Student: The site on this bacterial DOPA 4,5-dioxygenase mixes arginines, acidic side chains and nonpolar patches. How can an antibody Fv pair with those charges and cover those patches without burying a polar group that has no partner?

The target: MEKDIIKITGFHAHVYFDPMSREAATRIREGLDTKFDVRLGRWHDQPVGPHPKAMYQVAFLPNQFDKVVPWLMLNREGLVILVHPETGNDVADHTDNSLWLGEKLELNIDFLRR

The starting Fv, numbered sequentially along each chain: VH: EVQLQQSGPELVKPGASVKMSCKASGYTFTRFSMHWVKQKPGQGLEWIGYIKNKTGNAKYNEKFKGKATLTSDKSSSTAYMELSSLTSEDSAVYYCARPDEDDYWGQGTLVTVSA VL: DIVMTQSPATLSVTPGDRVSLSCRASQSISYNLHWYRQKSHESPRLLIKYANTLESGIPSRFSGSGSGSDFTLSINSVEPEDVGVYYCQNVHGFYDTFGSGTKLEIK

The two are predicted to dock like this:
Amino acid sequence: MEKDIIKITGFHAHVYFDPMSREAATRIREGLDTKFDVRLGRWHDQPVGPHPKAMYQVAFLPNQFDKVVPWLMLNREGLVILVHPETGNDVADHTDNSLWLGEKLELNIDFLRR
Amino acid sequence: EVQLQQSGPELVKPGASVKMSCKASGYTFTRFSMHWVKQKPGQGLEWIGYIKNKTGNAKYNEKFKGKATLTSDKSSSTAYMELSSLTSEDSAVYYCARPDEDDYWGQGTLVTVSA
Amino acid sequence: DIVMTQSPATLSVTPGDRVSLSCRASQSISYNLHWYRQKSHESPRLLIKYANTLESGIPSRFSGSGSGSDFTLSINSVEPEDVGVYYCQNVHGFYDTFGSGTKLEIK
């Protein structure tokens, strides 16, 4: 059954990094914040939630998707990025509905189950 | 050392406006947003909105649209909030905050609206 | 708007007690929840970020759990310094909301 994209209320991007790539993550973060209507989350130098390594979150509305995601495709400097919608189904949004730039990381999906 | 120093208390009349300041030091002001939070005496916290200090773009809680106006001055590393058309419901402590890698809050500005 | 509901409103305890504070969102916010403590006459202080991650400098007796719409802050052995009001904060999207707070008191 086809699902209606109107259920998508927003998107999150997660920019993953390690100590050696933290400077690159900073350049990406500053670019996103300056160029687009996004909201930056906190830096996490340790894993949080389902995420297996250091990252920060970027929130944006659907009208920014075709600006933010292409920019990340070209400007991620080799960093792994997860992009997922917000549909109200956290497990699906981090699995079947997710988009990975670079390699796909193994998320702790059990964290998202109630 | 990161510090957020807020302007002093304000005693104002209903219908007036007030503009308060939050001066940042110890970090690169334009790399962070500034958030504002309201707390009525003896009550909980209410998020007002934030401003991106580099671009001047702000986002507001719907409840505060038309009440609060967020601005910032890059040259002085100072964020401002103006409250308009004051009523007794606006009497509160107002905090500025910089949530990011580390969480920093100003000391609060007390606004008292009295006839 | 996402409404954050905290319970109980007031919790009176004896030092050493294990306590749990509840926070519920009106719709799923995934893990996008922070916990703050505000002591009398002080600015709020971040305790837990993203549901379960302890902020630097916060004692290990504090922990957070939950995902989706139901979240819990736990203190495994309350100390006198833990007196204050605890707020949860939704940070899911562009617009934050705070819960109404839970006041923690020592008997």

Tutor: We can follow that one round at a time, comparing each variant with the parent, the best design so far. All the structures and binding effects here are computed, and only experiments could confirm them.

Student: Take heavy-chain D100Y + light-chain Y95A. Asp100, in CDR-H3, forms a salt bridge with target Arg29 and a backbone hydrogen bond to Arg42. Tyr95, in CDR-L3, only grazes target Arg39.

Tutor: The pair underperforms in silico, so the parent stays. Tyr100 rests against target Trp43 without either of the old bonds, Ala95 still grazes Arg39, and heavy-chain Lys54 gains a salt bridge with target Glu30. The lost bonds may matter, but either mutation could be responsible.

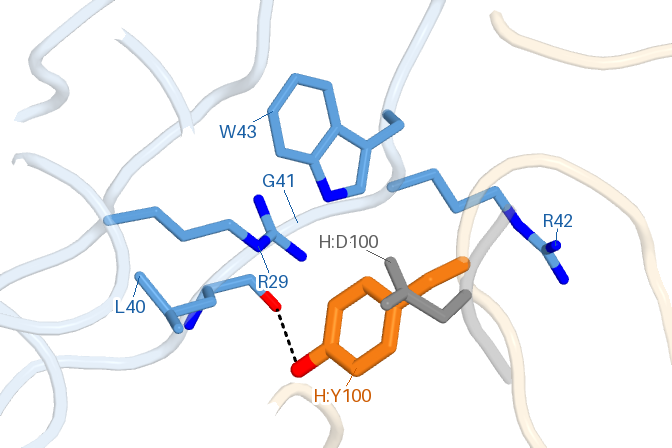
Heavy-chain D100Y near target Arg29, Arg42 and Trp43, with the old side chain gray, the new one orange and target residues blue. These views use one predicted model apiece and draw its polar contacts as dashes; the text follows the consensus of the predictions, so the two can differ.

Student: What about heavy-chain D103L + light-chain D96Q? These aspartates form salt bridges with target Arg42 and Arg39, respectively.

Tutor: Computed binding goes down sharply, and the complex has no reliable pose to inspect. Leaving both arginines without these counter-charges is a plausible cause, though the mutations need not share the blame equally.

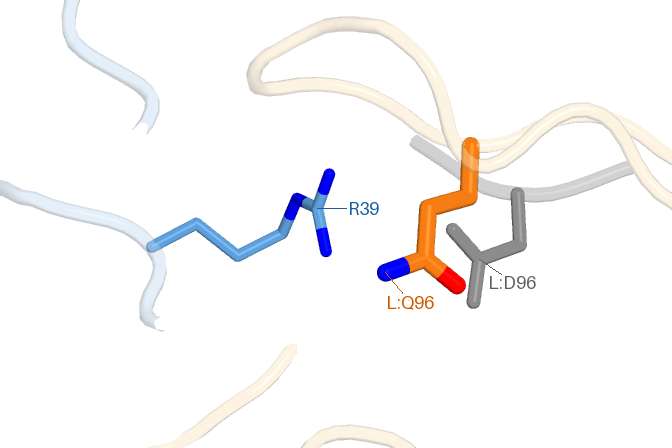
Light-chain D96Q beside target Arg39.

Student: In light-chain F94V, the CDR-L3 phenylalanine lies against target Val38, Arg39, Ala59, Phe60 and Leu61, and its backbone hydrogen-bonds to Arg39.

Tutor: This is a better predicted binder and becomes the parent. Val94 keeps the backbone bond and the packing against Ala59, Phe60 and Leu61. A compact, branched side chain may fit there more easily. The contacts alone don't explain the gain, since some disappear elsewhere, including light-chain Tyr36's hydrogen bond to target Arg42.

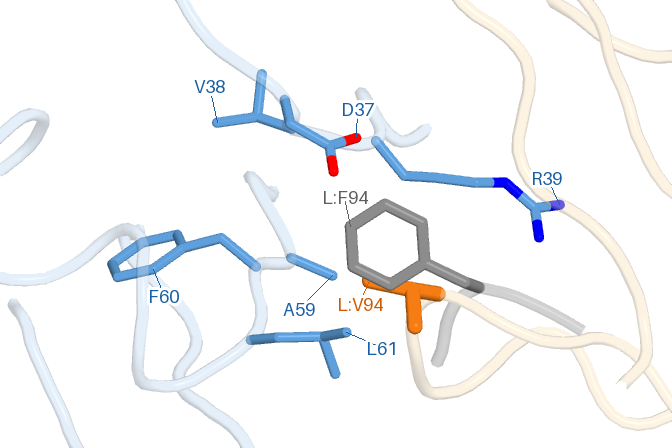
Light-chain F94V among target Val38, Arg39, Ala59, Phe60 and Leu61.

Student: And light-chain V94P, replacing that valine with its backbone bond and nonpolar contacts?

Tutor: It is predicted to destabilize the complex severely. Pro94 retains only the contact with target Leu61. Proline has no backbone NH and restricts the loop's shape, either of which could explain losing the bond to Arg39. Valine stays.

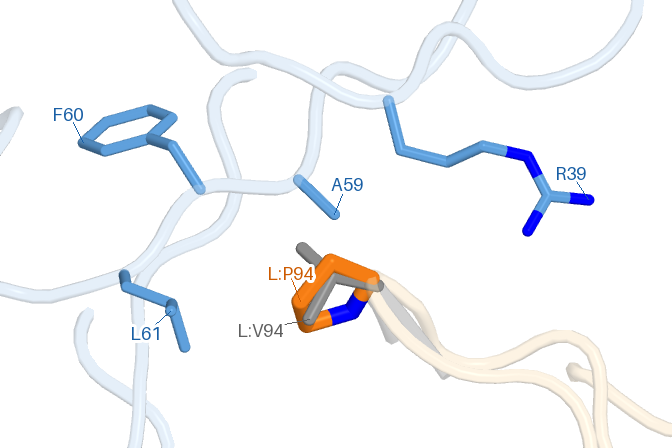
Light-chain V94P with target Arg39, Ala59, Phe60 and Leu61.

Student: Nearby is light-chain H92V. His92 sits against target His12 and Glu86, hydrogen-bonds to Glu86, and has backbone hydrogen bonds with His12 and Gln57.

Tutor: That mutation is expected to hurt. Val92 keeps just the backbone bond to His12. This polar spot probably suits a ring that can both pack and donate a hydrogen bond, which valine's side chain cannot offer.

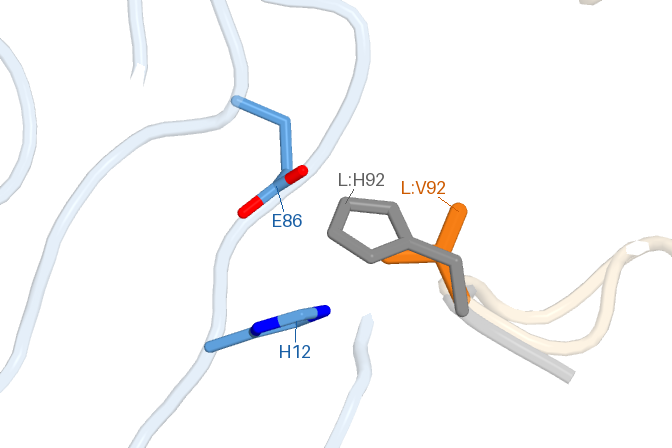
Light-chain H92V beside target His12 and Glu86.

Student: Consider heavy-chain Y50F + light-chain Y31D. Tyr50, in CDR-H2, leans on target Arg39. Tyr31, in CDR-L1, covers target Val48, Gly49, Pro50, His51 and Phe111 and hydrogen-bonds to His51.

Tutor: Together they make a poorer predicted binder. Phe50 still meets Arg39, but Asp31 only brushes Val48 and Gly49. Light-chain Asn32 gains a hydrogen bond to target Gln57, while heavy-chain Lys52 loses its packing against target Asp33. The uncovered patch is the likelier cost, although the pairing prevents a firm verdict.

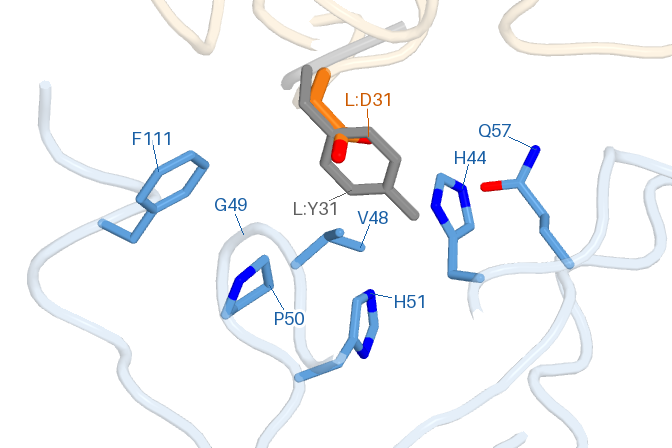
Light-chain Y31D near target Val48, Gly49, Pro50, His51 and Phe111.

Student: What does light-chain Y31N do alone, with a neutral amide replacing the ring on that patch?

Tutor: Computed binding goes down. Asn31 packs only against target Phe111, the His51 bond is gone, and heavy-chain Thr55 loses contact with target Thr34. Asparagine seems too small to span the surface that tyrosine covers.

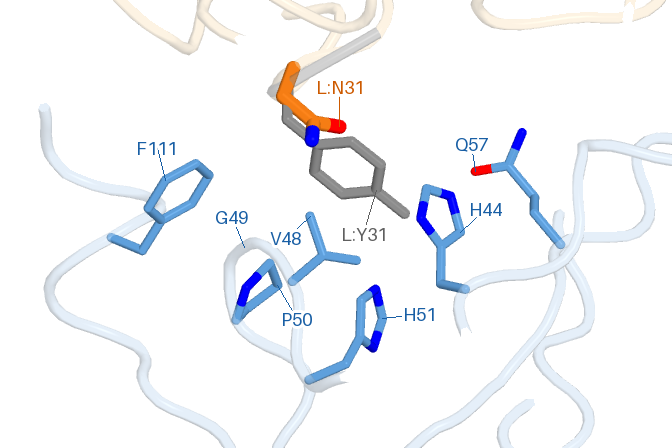
Light-chain Y31N facing target Val48, Pro50, His51 and Phe111.

Student: Light-chain Y31K puts a longer, positive side chain in place of the same ring and its His51 bond.

Tutor: It underperforms badly in silico, with no trustworthy pose. Contacts therefore can't tell us why, but all three replacements are consistent with this largely nonpolar patch preferring a broad, uncharged ring. Tyr31 stays.

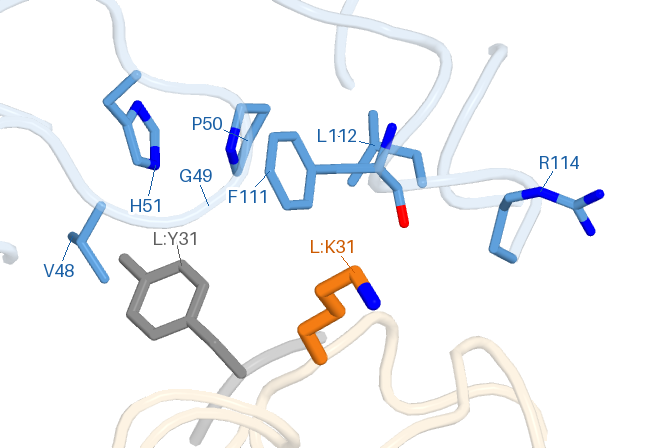
Light-chain Y31K with target Pro50, His51, Phe111, Leu112 and Arg114.

Student: Next is heavy-chain D103E + light-chain T53E. Asp103 has its salt bridge with target Arg42, while Thr53, in CDR-L2, makes no consistent target contact in this parent.

Tutor: The combination is predicted to stabilize the complex, and both mutations are carried forward. Glu103 has no persistent target contact, and Glu53 now forms the salt bridge with Arg42. The light chain may offer that arginine a better-placed carboxylate, though neither mutation is tested alone. Asp103's own bridge appears replaceable.

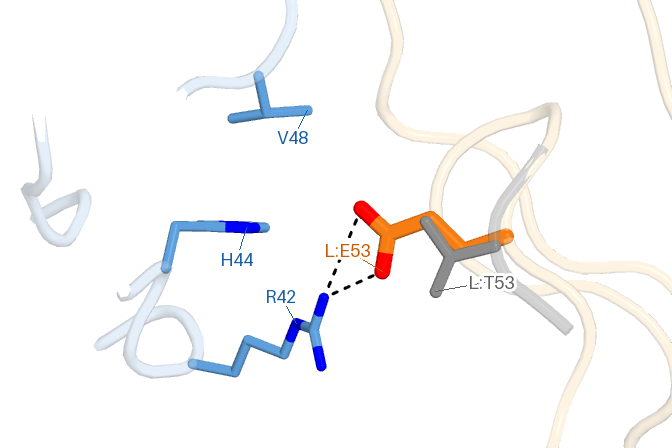
Light-chain T53E near target Arg42, His44 and Val48.

Student: How about light-chain G93K? This CDR-L3 glycine only skims target His12, Arg39 and Ala59.

Tutor: It is expected to hurt a great deal. Lys93 hydrogen-bonds to target Thr9 and lies against Glu86, and light-chain Asn32 bonds to target Gln57, so the new contacts don't explain the loss. Glycine may supply the clearance or backbone flexibility this loop needs.

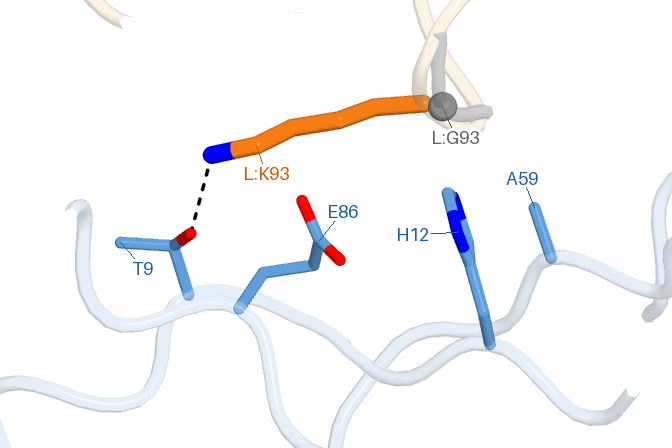
Light-chain G93K among target Thr9, His12, Ala59 and Glu86.

Student: Now heavy-chain N57L + light-chain S30I. Asn57, in CDR-H2, has no lasting target contact. Ser30, in CDR-L1, lightly touches target Pro50, Asp90, Phe111 and Leu112.

Tutor: This variant outperforms the parent in silico and replaces it. Leu57 settles against target Asp37, and Ile30 against Asp90, Phe111 and Leu112. Larger nonpolar side chains probably fill space left open before, with isoleucine a natural match for Phe111 and Leu112. The credit belongs to the pair.

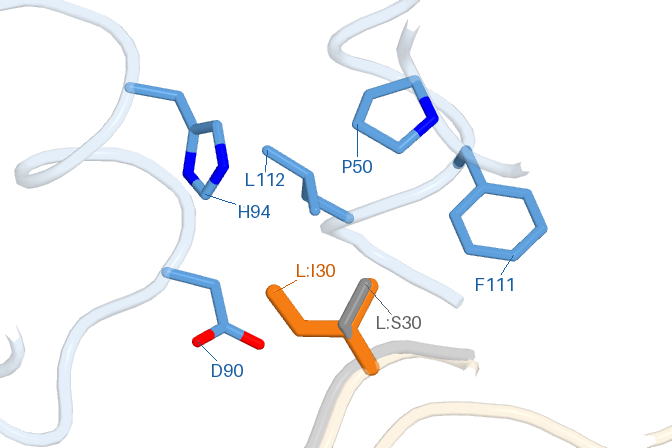
Light-chain S30I beside target Pro50, Asp90, Phe111 and Leu112.

Student: Suppose we make heavy-chain K52Y + L57Y. Lys52, in CDR-H2, packs and forms a salt bridge with target Asp33, and hydrogen-bonds to the backbone of Asp33, Phe36 and Val38. Leu57 rests on Asp37.

Tutor: Computed binding drops steeply, and the interface rearranges. Tyr52 packs and hydrogen-bonds with target Glu30, while Tyr57 meets Thr34. Heavy-chain Lys59 loses its salt bridge with target Asp37, and light-chain Glu53 loses its own with Arg42. Heavy-chain Arg31 also approaches the like-charged target Arg22. Tyrosine probably cannot replace an ammonium group nestled among backbone carbonyls, though Tyr57 may contribute too.

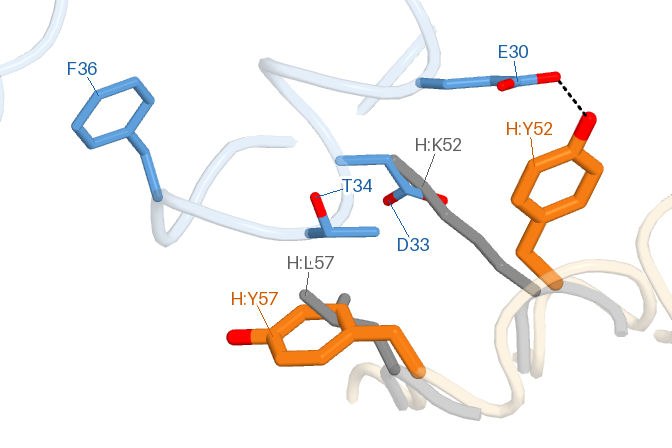
Heavy-chain K52Y + L57Y near target Glu30, Asp33, Thr34 and Phe36, with the old binder laid onto the new pose.

Student: In heavy-chain Y50F + light-chain D96N, both original residues meet target Arg39, Tyr50 by packing and Asp96 by a salt bridge.

Tutor: The result is a much poorer predicted binder. Phe50 keeps the packing, while Asn96 offers Arg39 only a neutral hydrogen bond. Both variants that neutralize Asp96 fare very badly, which suggests its charge matters, although each carries a second mutation.

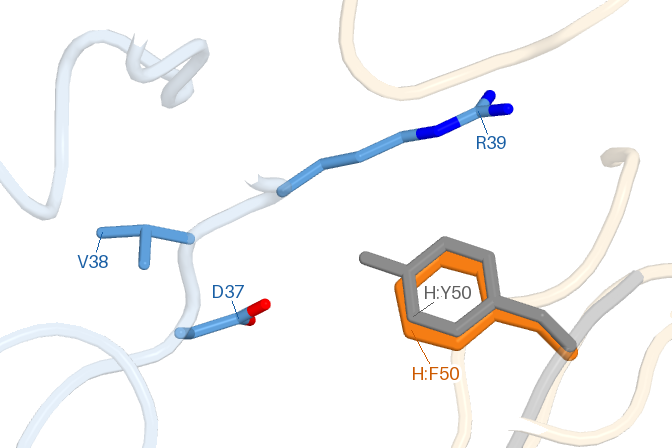
Heavy-chain Y50F near target Asp37, Val38 and Arg39.

Student: What of heavy-chain L57F alone, where leucine lies against target Asp37?

Tutor: Computed binding is essentially unchanged, so Leu57 stays. Phe57 rests against the same aspartate. The position seems to accept a ring without gaining from it, which also points toward Lys52 as the larger loss in the double-tyrosine variant.

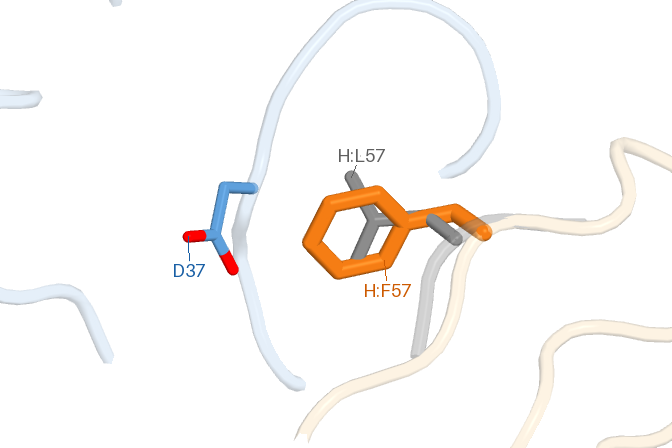
Heavy-chain L57F beside target Asp37.

Student: And heavy-chain H35Q + light-chain Y31N? His35, in CDR-H1, just grazes target Arg39. Tyr31 still covers target Val48 through His51 and Phe111, with its His51 hydrogen bond.

Tutor: This pair is predicted to destabilize the complex, and the parent stands. Gln35 grazes Arg39 as before, while Asn31 makes only glancing contact with Val48, Gly49 and Phe111. Y31N alone underperforms on an earlier parent, so the missing ring could account for this result.

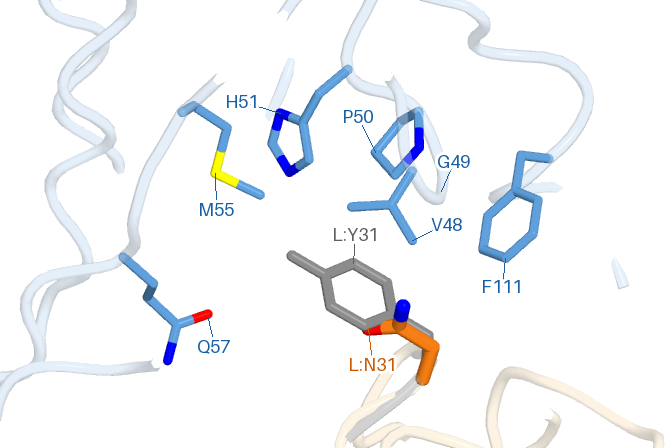
Light-chain Y31N near target Val48, Gly49, Pro50, His51 and Phe111.

Student: Which design comes out best overall?

Tutor: The one carrying heavy-chain N57L + D103E and light-chain S30I + T53E + F94V. It is a far better predicted binder than the start, with a confidently modelled interface.

Its sequence: VH: EVQLQQSGPELVKPGASVKMSCKASGYTFTRFSMHWVKQKPGQGLEWIGYIKNKTGLAKYNEKFKGKATLTSDKSSSTAYMELSSLTSEDSAVYYCARPDEDEYWGQGTLVTVSA VL: DIVMTQSPATLSVTPGDRVSLSCRASQSIIYNLHWYRQKSHESPRLLIKYANELESGIPSRFSGSGSGSDFTLSINSVEPEDVGVYYCQNVHGVYDTFGSGTKLEIK

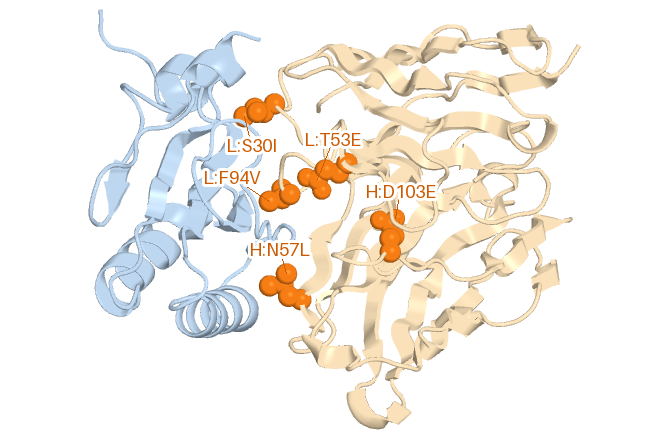
The whole final complex, with the target pale blue, the binder pale orange and side chains that differ from the start as orange spheres.

Student: So what does this target want from a binder?

Tutor: The predictions favor well-placed opposite charges. Light-chain Asp96 and Glu53 pair with target Arg39 and Arg42. Heavy-chain Lys52 engages target Asp33 and the nearby backbone, while heavy-chain Lys54 and Lys59 meet Glu30 and Asp37.

Around those charges, they favor side chains sized to the surface. On the light chain, that means a broad Tyr31 over the target's Pro50 patch, a nonpolar Ile30 against Phe111 and Leu112, a hydrogen-bonding His92 at Glu86, and a compact Val94 whose backbone can bond to Arg39. Heavy-chain position 57 takes leucine or phenylalanine about equally well.

The clearest things to avoid are on the light chain: small polar or charged replacements for Tyr31, valine at 92, lysine at 93 and proline at 94. Neutralizing light-chain Asp96 or replacing heavy-chain Lys52 also looks costly, though that evidence comes only from paired mutations.